An arginine flanked by leucine, isoleucine and phenylalanine side chains marked the binding site on this target, an RNA polymerase sigma-70 region 2 domain-containing protein from unclassified Candidatus Riflebacteria. All structures and outcomes described here were computed, and none was verified by experiment.

Target sequence: MLKIDRQLVKNFERGEAKAASMLFEQLRRPLFAYFYRLSYDRCVAEDLLQETLLTIHSRIETYNHDFEFMPWVWAIARNKFFEFKRSQNRVVRLIPQLTRNQQQTACFSNVSDTETDLRNCLDTLSEATKEAFVLKHFQGLTFNEVADLQQIPLPTAKSRVLFALKKIREYFNRGEL

Starting 63-residue minibinder: EIKKITPEELLSLLRKVVSGPDYDLLSMLLSNVNDDDDDEDDIAEQLYVFYLIFRHAVRRRRR

The predicted pose of the binder on its target:
């Protein structure tokens, strides 16, 4: 998991503009990658990133310095993503499988064919299982850190990641040798 | 059929045939193998699954 200097966070909380710039520069890539791999939509990922950074800024005074900063950041990011999914799910129930932007214009779509295949496999999973795999293998969280973030027992977090690996194995092994 | 492939062996294959976004994807997945709670069988499964992804990319490029 990304480690953020404790003094940088304190300086950010005090309102130092340079600290805010340095902090957000370090957070931008991990947060964008998280949102992008869960949505595979660059415009959605950019919007959620911006909302997450604004929420971090507005809520920093509520951050408890006795706890690690990145878990608090990930909790905010998760809340933003699942708020988006709840809103999207109301629309998707009325319009099956075809998202409104999937066929028209994917803003800044720049995905390799291999990642497209992986995306298609991951999209067969529940959101919780997909998130566990993304956190573990794209964001570098341990099984314990995934379990803590998803608020589930460690064996459940491990089972989610291993189930995702099983589905990827089945998908990429199909039609091969 | 499950094969145990080392990260070094997989990286050697990547050097020859995969570049750009595919290389970055596979390298990222490999970098997060073998965290604190993984056992040897879990590591082997992760490496084999990621090998299958790489093998798939290689087959597409040969066309």
């Amino acid at each position: 998991m990304l480690k953020i200097d404790r003094q940088l966070v304190k300086n950010f909380e005090r309102g130092e503009a340079k600290a805010a710039s340095m902090l957000f520069e370090q957070l931008r890539r991990p947060l964008f990658a998280y949102f992008y791999r869960l949505s595979y939509d660059r415009c959605v990922a950019e919007d959620l990133l911006q909302e997450t950074l604004l929420t971090i800024h507005s809520r920093i005074e509520t951050y408890n310095h006795d706890f690690e900063f990145m878990p608090w950041v990930w909790a905010i990011a998760r809340n933003k993503f699942f708020e988006f999914k709840r809103s999207q799910n109301r629309v998707v129930r009325l319009i099956p499988q075809l998202t409104r932007n999937q066929q028209q214009t994917a803003c800044f779509s720049n995905v390799s064919d291999t990642e497209t295949d992986l995306r298609n496999c991951l999209d067969t999973l529940s959101e919780a299982t997909k998130e566990a795999f993304v956190l573990k293998h794209f964001q570098g969280l341990t099984f314990n850190e995934v379990a803590d973030l998803q608020q589930i027992p460690l064996p459940t977090a491990k089972s989610r990641v291993l189930f995702a690996l099983k589905k990827i194995r089945e998908y990429f092994n199909r039609g091969e040798l | 059929e499950i094969k145990k492939i080392t990260p070094e062996e997989l990286l050697s294959l990547l050097r020859k045939v995969v570049s750009g976004p595919d290389y970055d994807l596979l390298s990222m997945l490999l970098s997060n193998v073998n965290d604190d709670d993984d056992d040897e069988d879990d590591i082997a499964e992760q490496l084999y699954v990621f090998y299958l992804i790489f093998r798939h990319a290689v087959r597409r490029r040969r066309r």

That arginine was target R169. The binder's third helix lay against it and the neighboring L165, I168 and F172, while its second helix covered target T114, H137 and F138. An acidic loop between these helices faced target K136 and F143. Each variant was compared with the reference, meaning the best design up to that point. All mutations were in the binder, and residues numbered above 63 belong to the target.

## Variant 1

With D37E, V49L and F50L, predicted affinity fell. In the loop, D37 had hydrogen-bonded to target N144, whereas the longer E37 only rested against T142. In the third helix, L49 reached F133 and H137 but left R169, and L50 did not maintain the contacts of F50 with H137 and L165. The salt bridge from binder E45 to R169 also disappeared. Even conservative substitutions apparently disturbed the fit.

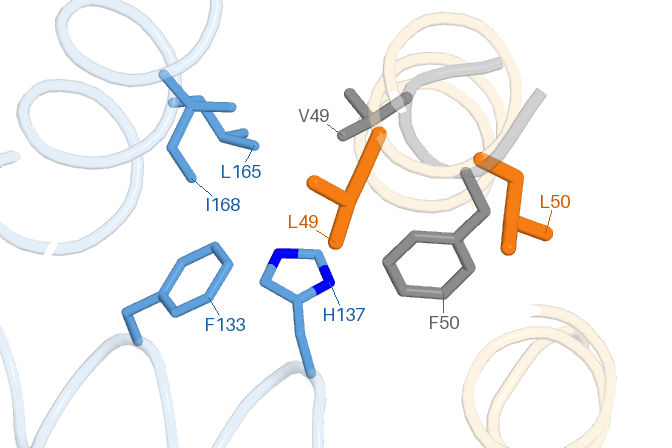
V49L and F50L near target F133, H137, L165 and I168, with the earlier binder superposed on the new pose (old side chains gray, new ones orange, target residues blue). These views use one predicted model apiece and draw its polar contacts as dashes; some don't hold up in repeat predictions, and the text doesn't count them.

## Variant 2

The combination of P21K, Q46E and V49T came out far ahead in the prediction. K21, in the second helix, added V111 to proline's contact with target S112. E46 stayed against H137, and its new charge allowed a salt bridge to K136. T49, similar in shape to valine, kept the packing on L165, I168 and R169 while adding a hydrogen bond to R169. Gaining polar bonds without sacrificing packing probably helped, although no mutation was tested alone. This variant became the reference.

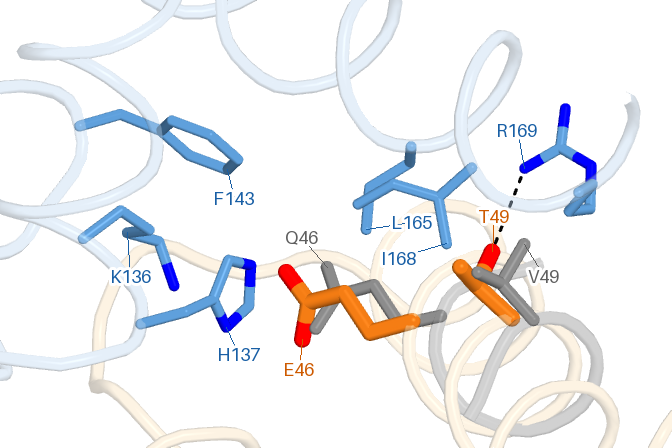
V49T and Q46E with target K136, H137, L165, I168 and R169.

## Variant 3

Y48G and H56D, both in the third helix, were predicted to be severely damaging. Glycine removed the ring that had lain against target R169, and it also tends to destabilize helices. H56 had hydrogen-bonded to D117 and packed on F172. D56 still touched F172 but put a negative charge beside D117, probably turning an attraction into a repulsion.

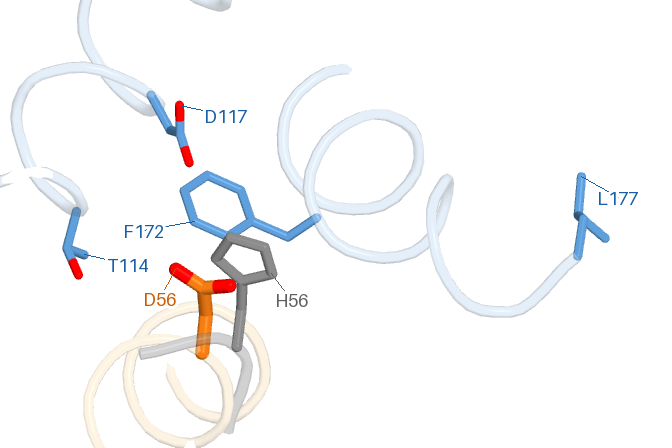
H56D among target T114, D117 and F172.

## Variant 4

The modelled interaction became much weaker with D22E and D35I, and the binder adopted a different pose. D22 had hydrogen-bonded to target S112 and T114, and the loop residue D35 had formed a salt bridge with K136. Neither replacement found a lasting partner. Glutamate may have been too long for the first site, while isoleucine could not pair with lysine.

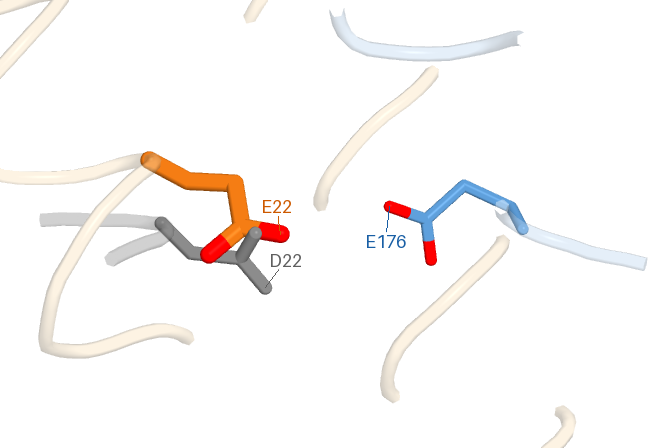
D22E and target E176, with the earlier binder superposed on the new pose.

## Variant 5

A variant carrying D22E, L29P and L52V underperformed badly in silico. It yielded no reliable complex, so its contacts could not be assessed. Besides altering D22 again, it replaced leucines that had packed on target F138 (L29) and on R169 and N173 (L52). Proline within the second helix was a plausible cause, since it interrupts backbone hydrogen bonding.

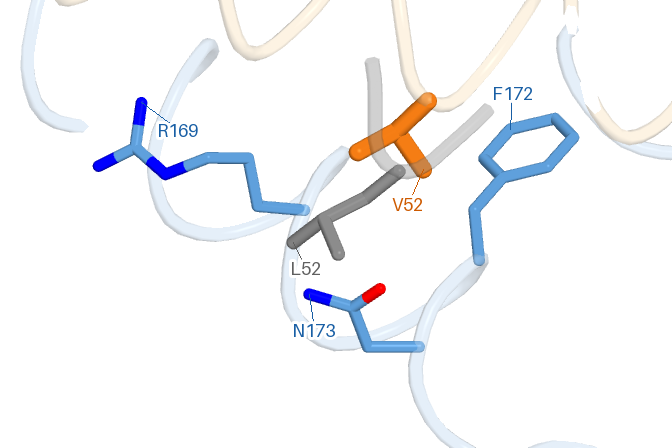
L52V near target R169, F172 and N173.

## Variant 6

Predicted affinity dropped sharply with M28Q, L52N and R55E. Q28 preserved methionine's contact with target F138 and added a hydrogen bond to target R37. In the third helix, however, the polar N52 only grazed R169 and N173, where leucine had packed, and E55 lost arginine's hydrogen bond to N173. These losses seemingly outweighed the gains along the second helix.

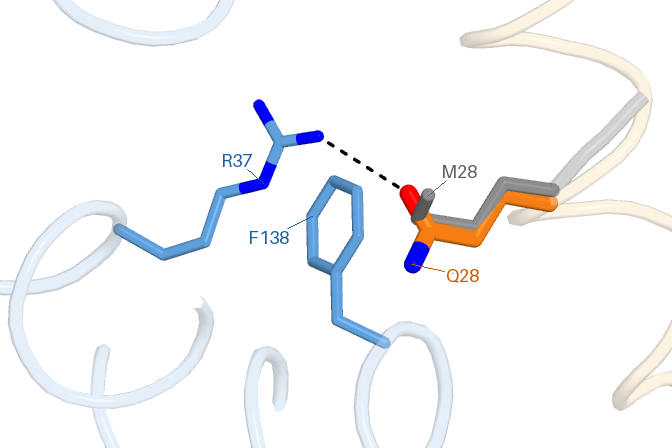
M28Q with target R37 and F138.

## Variant 7

D37T, I53L and R60K together came out behind in the prediction. T37 retained a hydrogen bond to the backbone of target F143 but lost aspartate's bonds to N144. L53 remained on F172 and exchanged I168 for L118. Near the binder's C-terminus, K60 kept the salt bridge to D117 without arginine's packing on D113. Several modest losses may have added up.

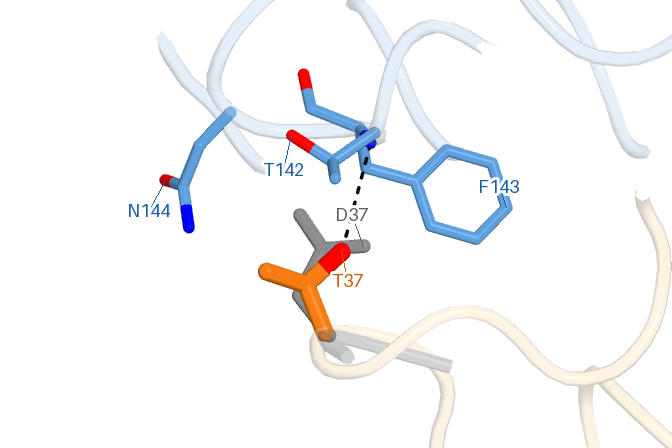
D37T beside target T142, F143 and N144.

## Variant 8

L25Y, E46S and R55W greatly weakened the modelled interaction. The larger Y25 kept leucine's contacts with target T114, E115 and F138 and also reached L118. S46 hydrogen-bonded to H137 but gave up the salt bridge to K136. W55 had no persistent partner in place of arginine's bond to N173, and binder L52 left N173 too. Extra packing evidently did not compensate.

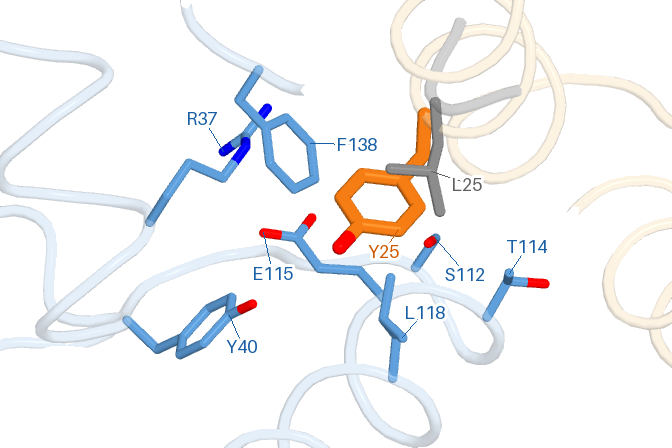
L25Y near target T114, E115, L118 and F138.

## Variant 9

The pair N32Q and T49E was predicted to be highly damaging, and no dependable binding mode emerged. At the end of the second helix, N32 had hydrogen-bonded to the backbone of target H137 and packed on G140, a fit that a longer amide might have spoiled. E49 could in principle have paired with R169, but it would also have brought a charge against the hydrophobic L165 and I168.

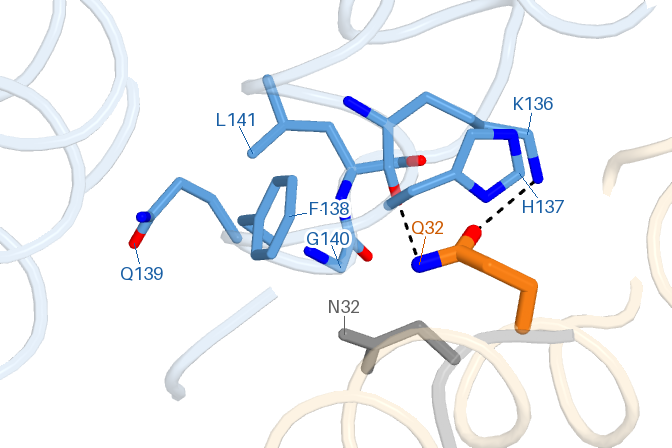
N32Q beside target H137, F138 and G140.

## Variant 10

With I2Y, N32T and T49Y, the design fell far behind in the prediction and could not be placed on the target with confidence. The N-terminal I2 and helical T49 had both touched target R169, so paired tyrosines may have crowded it. Threonine at position 32 may have been too short to reproduce asparagine's bond to the H137 backbone.

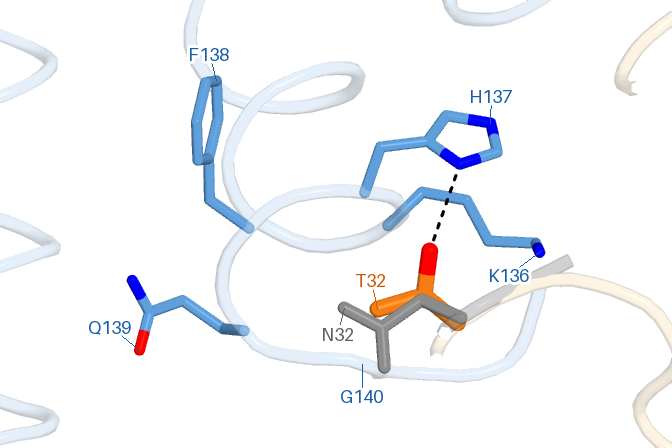
N32T near target H137, F138 and G140.

## Variant 11

D42E, F50I and I53E, all in the third helix, caused a steep fall in predicted affinity. The modelled complex was too uncertain to interpret. In the reference, D42 had paired with target K158, F50 had packed on F133, H137 and L165, and I53 had covered I168 and F172. Shrinking F50 and putting a charge at position 53 probably undermined this hydrophobic patch.

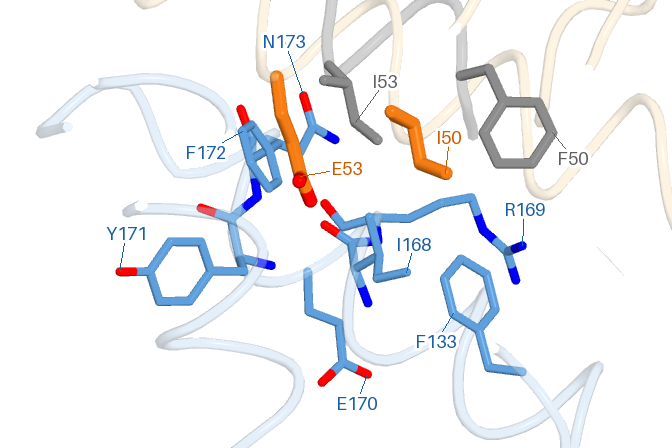
I53E and F50I near target F133, I168 and F172, with the variant superposed on the earlier design's pose.

## Variant 12

V17H with D42E outperformed the reference in silico. Position 17, in the first helix, made no sustained target contact before or after. E42 kept aspartate's salt bridge to K158 and contact with F143, and its extra methylene allowed packing on K158 and L162, although binder D39 lost its own bridge to K158. Glutamate's reach was the likelier explanation, but an indirect effect of H17 remained possible. The result also suggested that D42E had not been the main problem in variant 11. Both mutations were carried into the new reference.

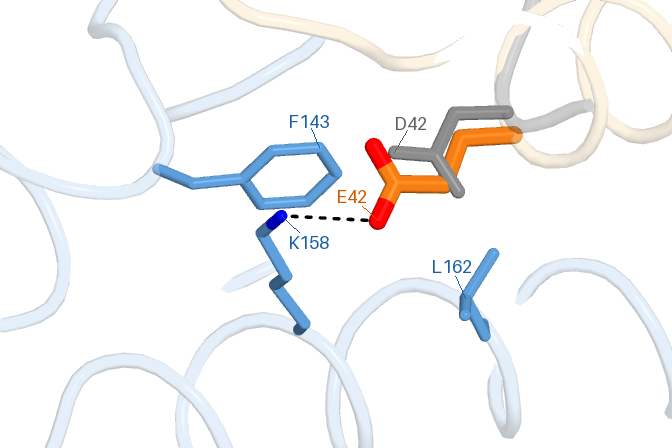
D42E with target F143, K158 and L162.

## Variant 13

The modelled interaction grew weaker after N34I and L52G. The loop residue N34 had only brushed target K136 and T142, and I34 made no stable contact. G52 lost leucine's packing on R169 and N173, keeping only marginal contact with F172 and N173, while binder I2 and A57 also left the target. The missing leucine and a more flexible helix were plausible causes.

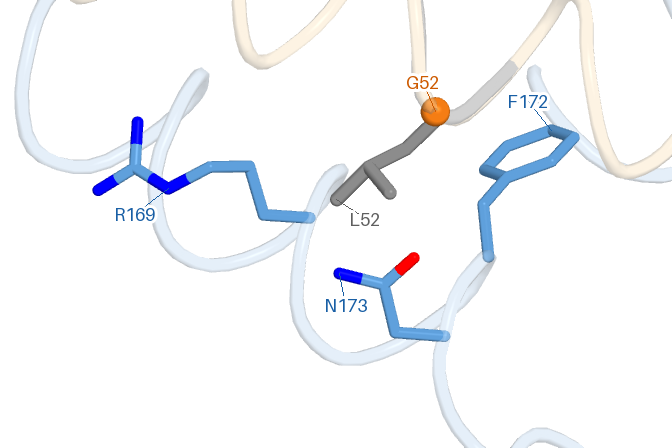
L52G near target R169, F172 and N173.

## Variant 14

D22R, D37Y and I53L left the design far behind in the prediction. R22 lost aspartate's hydrogen bonds to target S112 and T114. Y37 traded a bond to the F143 backbone for one to H137 and packed on H137, F143 and L162, but neighboring binder D38 lost its salt bridge to K136. L53 contacted I168 and F172 as isoleucine had, which pointed toward the other mutations.

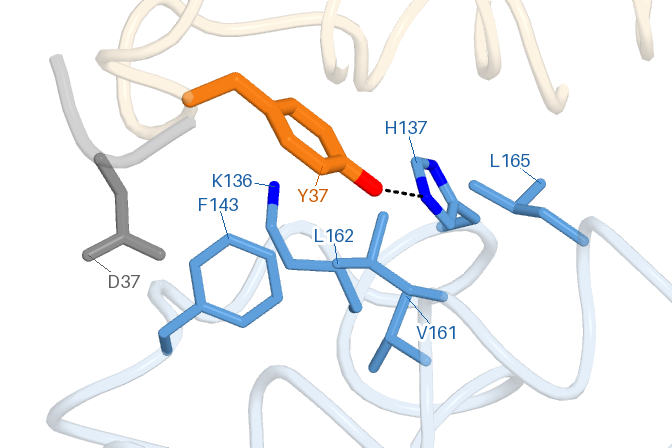
D37Y near target K136, H137, F143 and L162, with the earlier binder superposed on the new pose.

## Variant 15

Predicted affinity declined with K21E, E42F and A57Q. In the current reference, K21 had hydrogen-bonded to the backbone of target N110, whereas E21 found no regular partner. F42 packed broadly on K136, F143, V161, L162 and L165 but forfeited the salt bridge to K158. Q57 only skimmed T114, against which alanine had fitted. The lost polar bonds may have been worth more than the added hydrophobic contact.

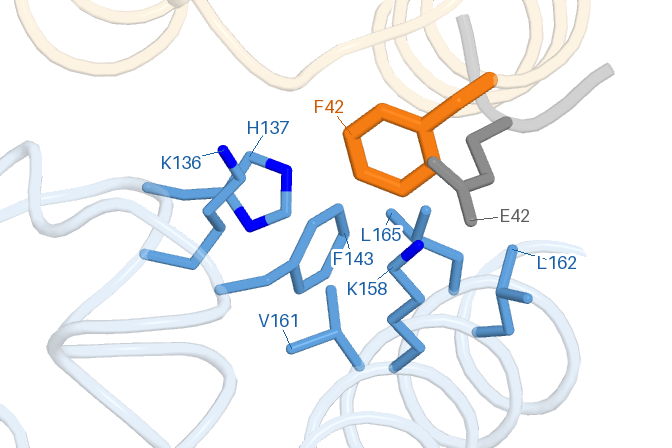
E42F among target F143, K158, V161, L162 and L165.

## Variant 16

E45L, E46R and R55A, all in the third helix, strongly underperformed in silico. L45 touched target R169 but could not replace glutamate's salt bridge to it. R46 packed on H137 and F143, yet brought a positive charge to where E46 had paired with K136. Binder D38 also lost its bridge to K136, although D35 gained one, and A55 lacked the hydrogen bond to N173. Poorer charge complementarity was a likely cause.

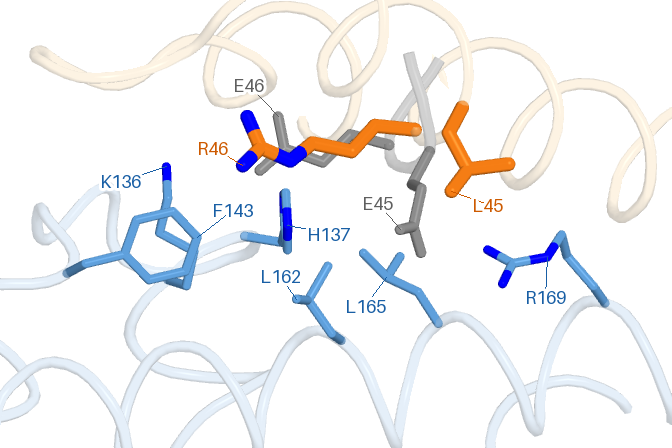
E46R and E45L with target K136, H137, F143 and R169.

## Final design and target preferences

Variant 12 was the best design overall. It carried V17H, P21K, D42E, Q46E and V49T, had a confidently modelled interface, and came out far ahead of the starting binder in the prediction.

Final sequence: EIKKITPEELLSLLRKHVSGKDYDLLSMLLSNVNDDDDDEDEIAEELYTFYLIFRHAVRRRRR

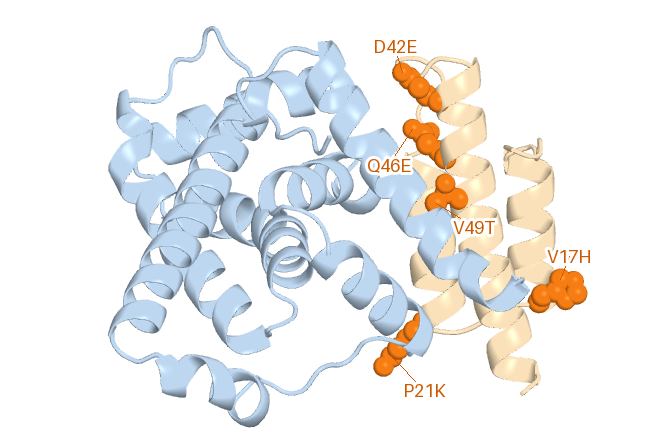
The whole final complex, with the target pale blue, the binder pale orange and side chains that differ from the start as orange spheres.

Because mutations were always combined, preferences at single positions remained inferences. The predictions favored a hydrophobic center, with binder F50 and I53 covering target F133, L165, I168 and F172, Y48 and L52 against R169, and L25, M28 and L29 on F138. Position 49 suited a compact threonine that could both pack and hydrogen-bond to R169.

Around this center, the predictions favored acidic binder residues facing the target's basic ones: D38 and E46 at K136, E42 at K158, and E45 at R169. Short polar side chains suited positions 22, 32 and 37, where they bonded to target hydroxyl or backbone groups. Basic residues suited position 21 near N110, position 55 at N173, and position 60 at D113 and D117.

The predictions argued against trading salt bridges or hydrogen bonds for bulk, placing an acid beside target D117, putting charged or large residues at position 49 or a charge at 53, and introducing glycine or proline into the contacting helices.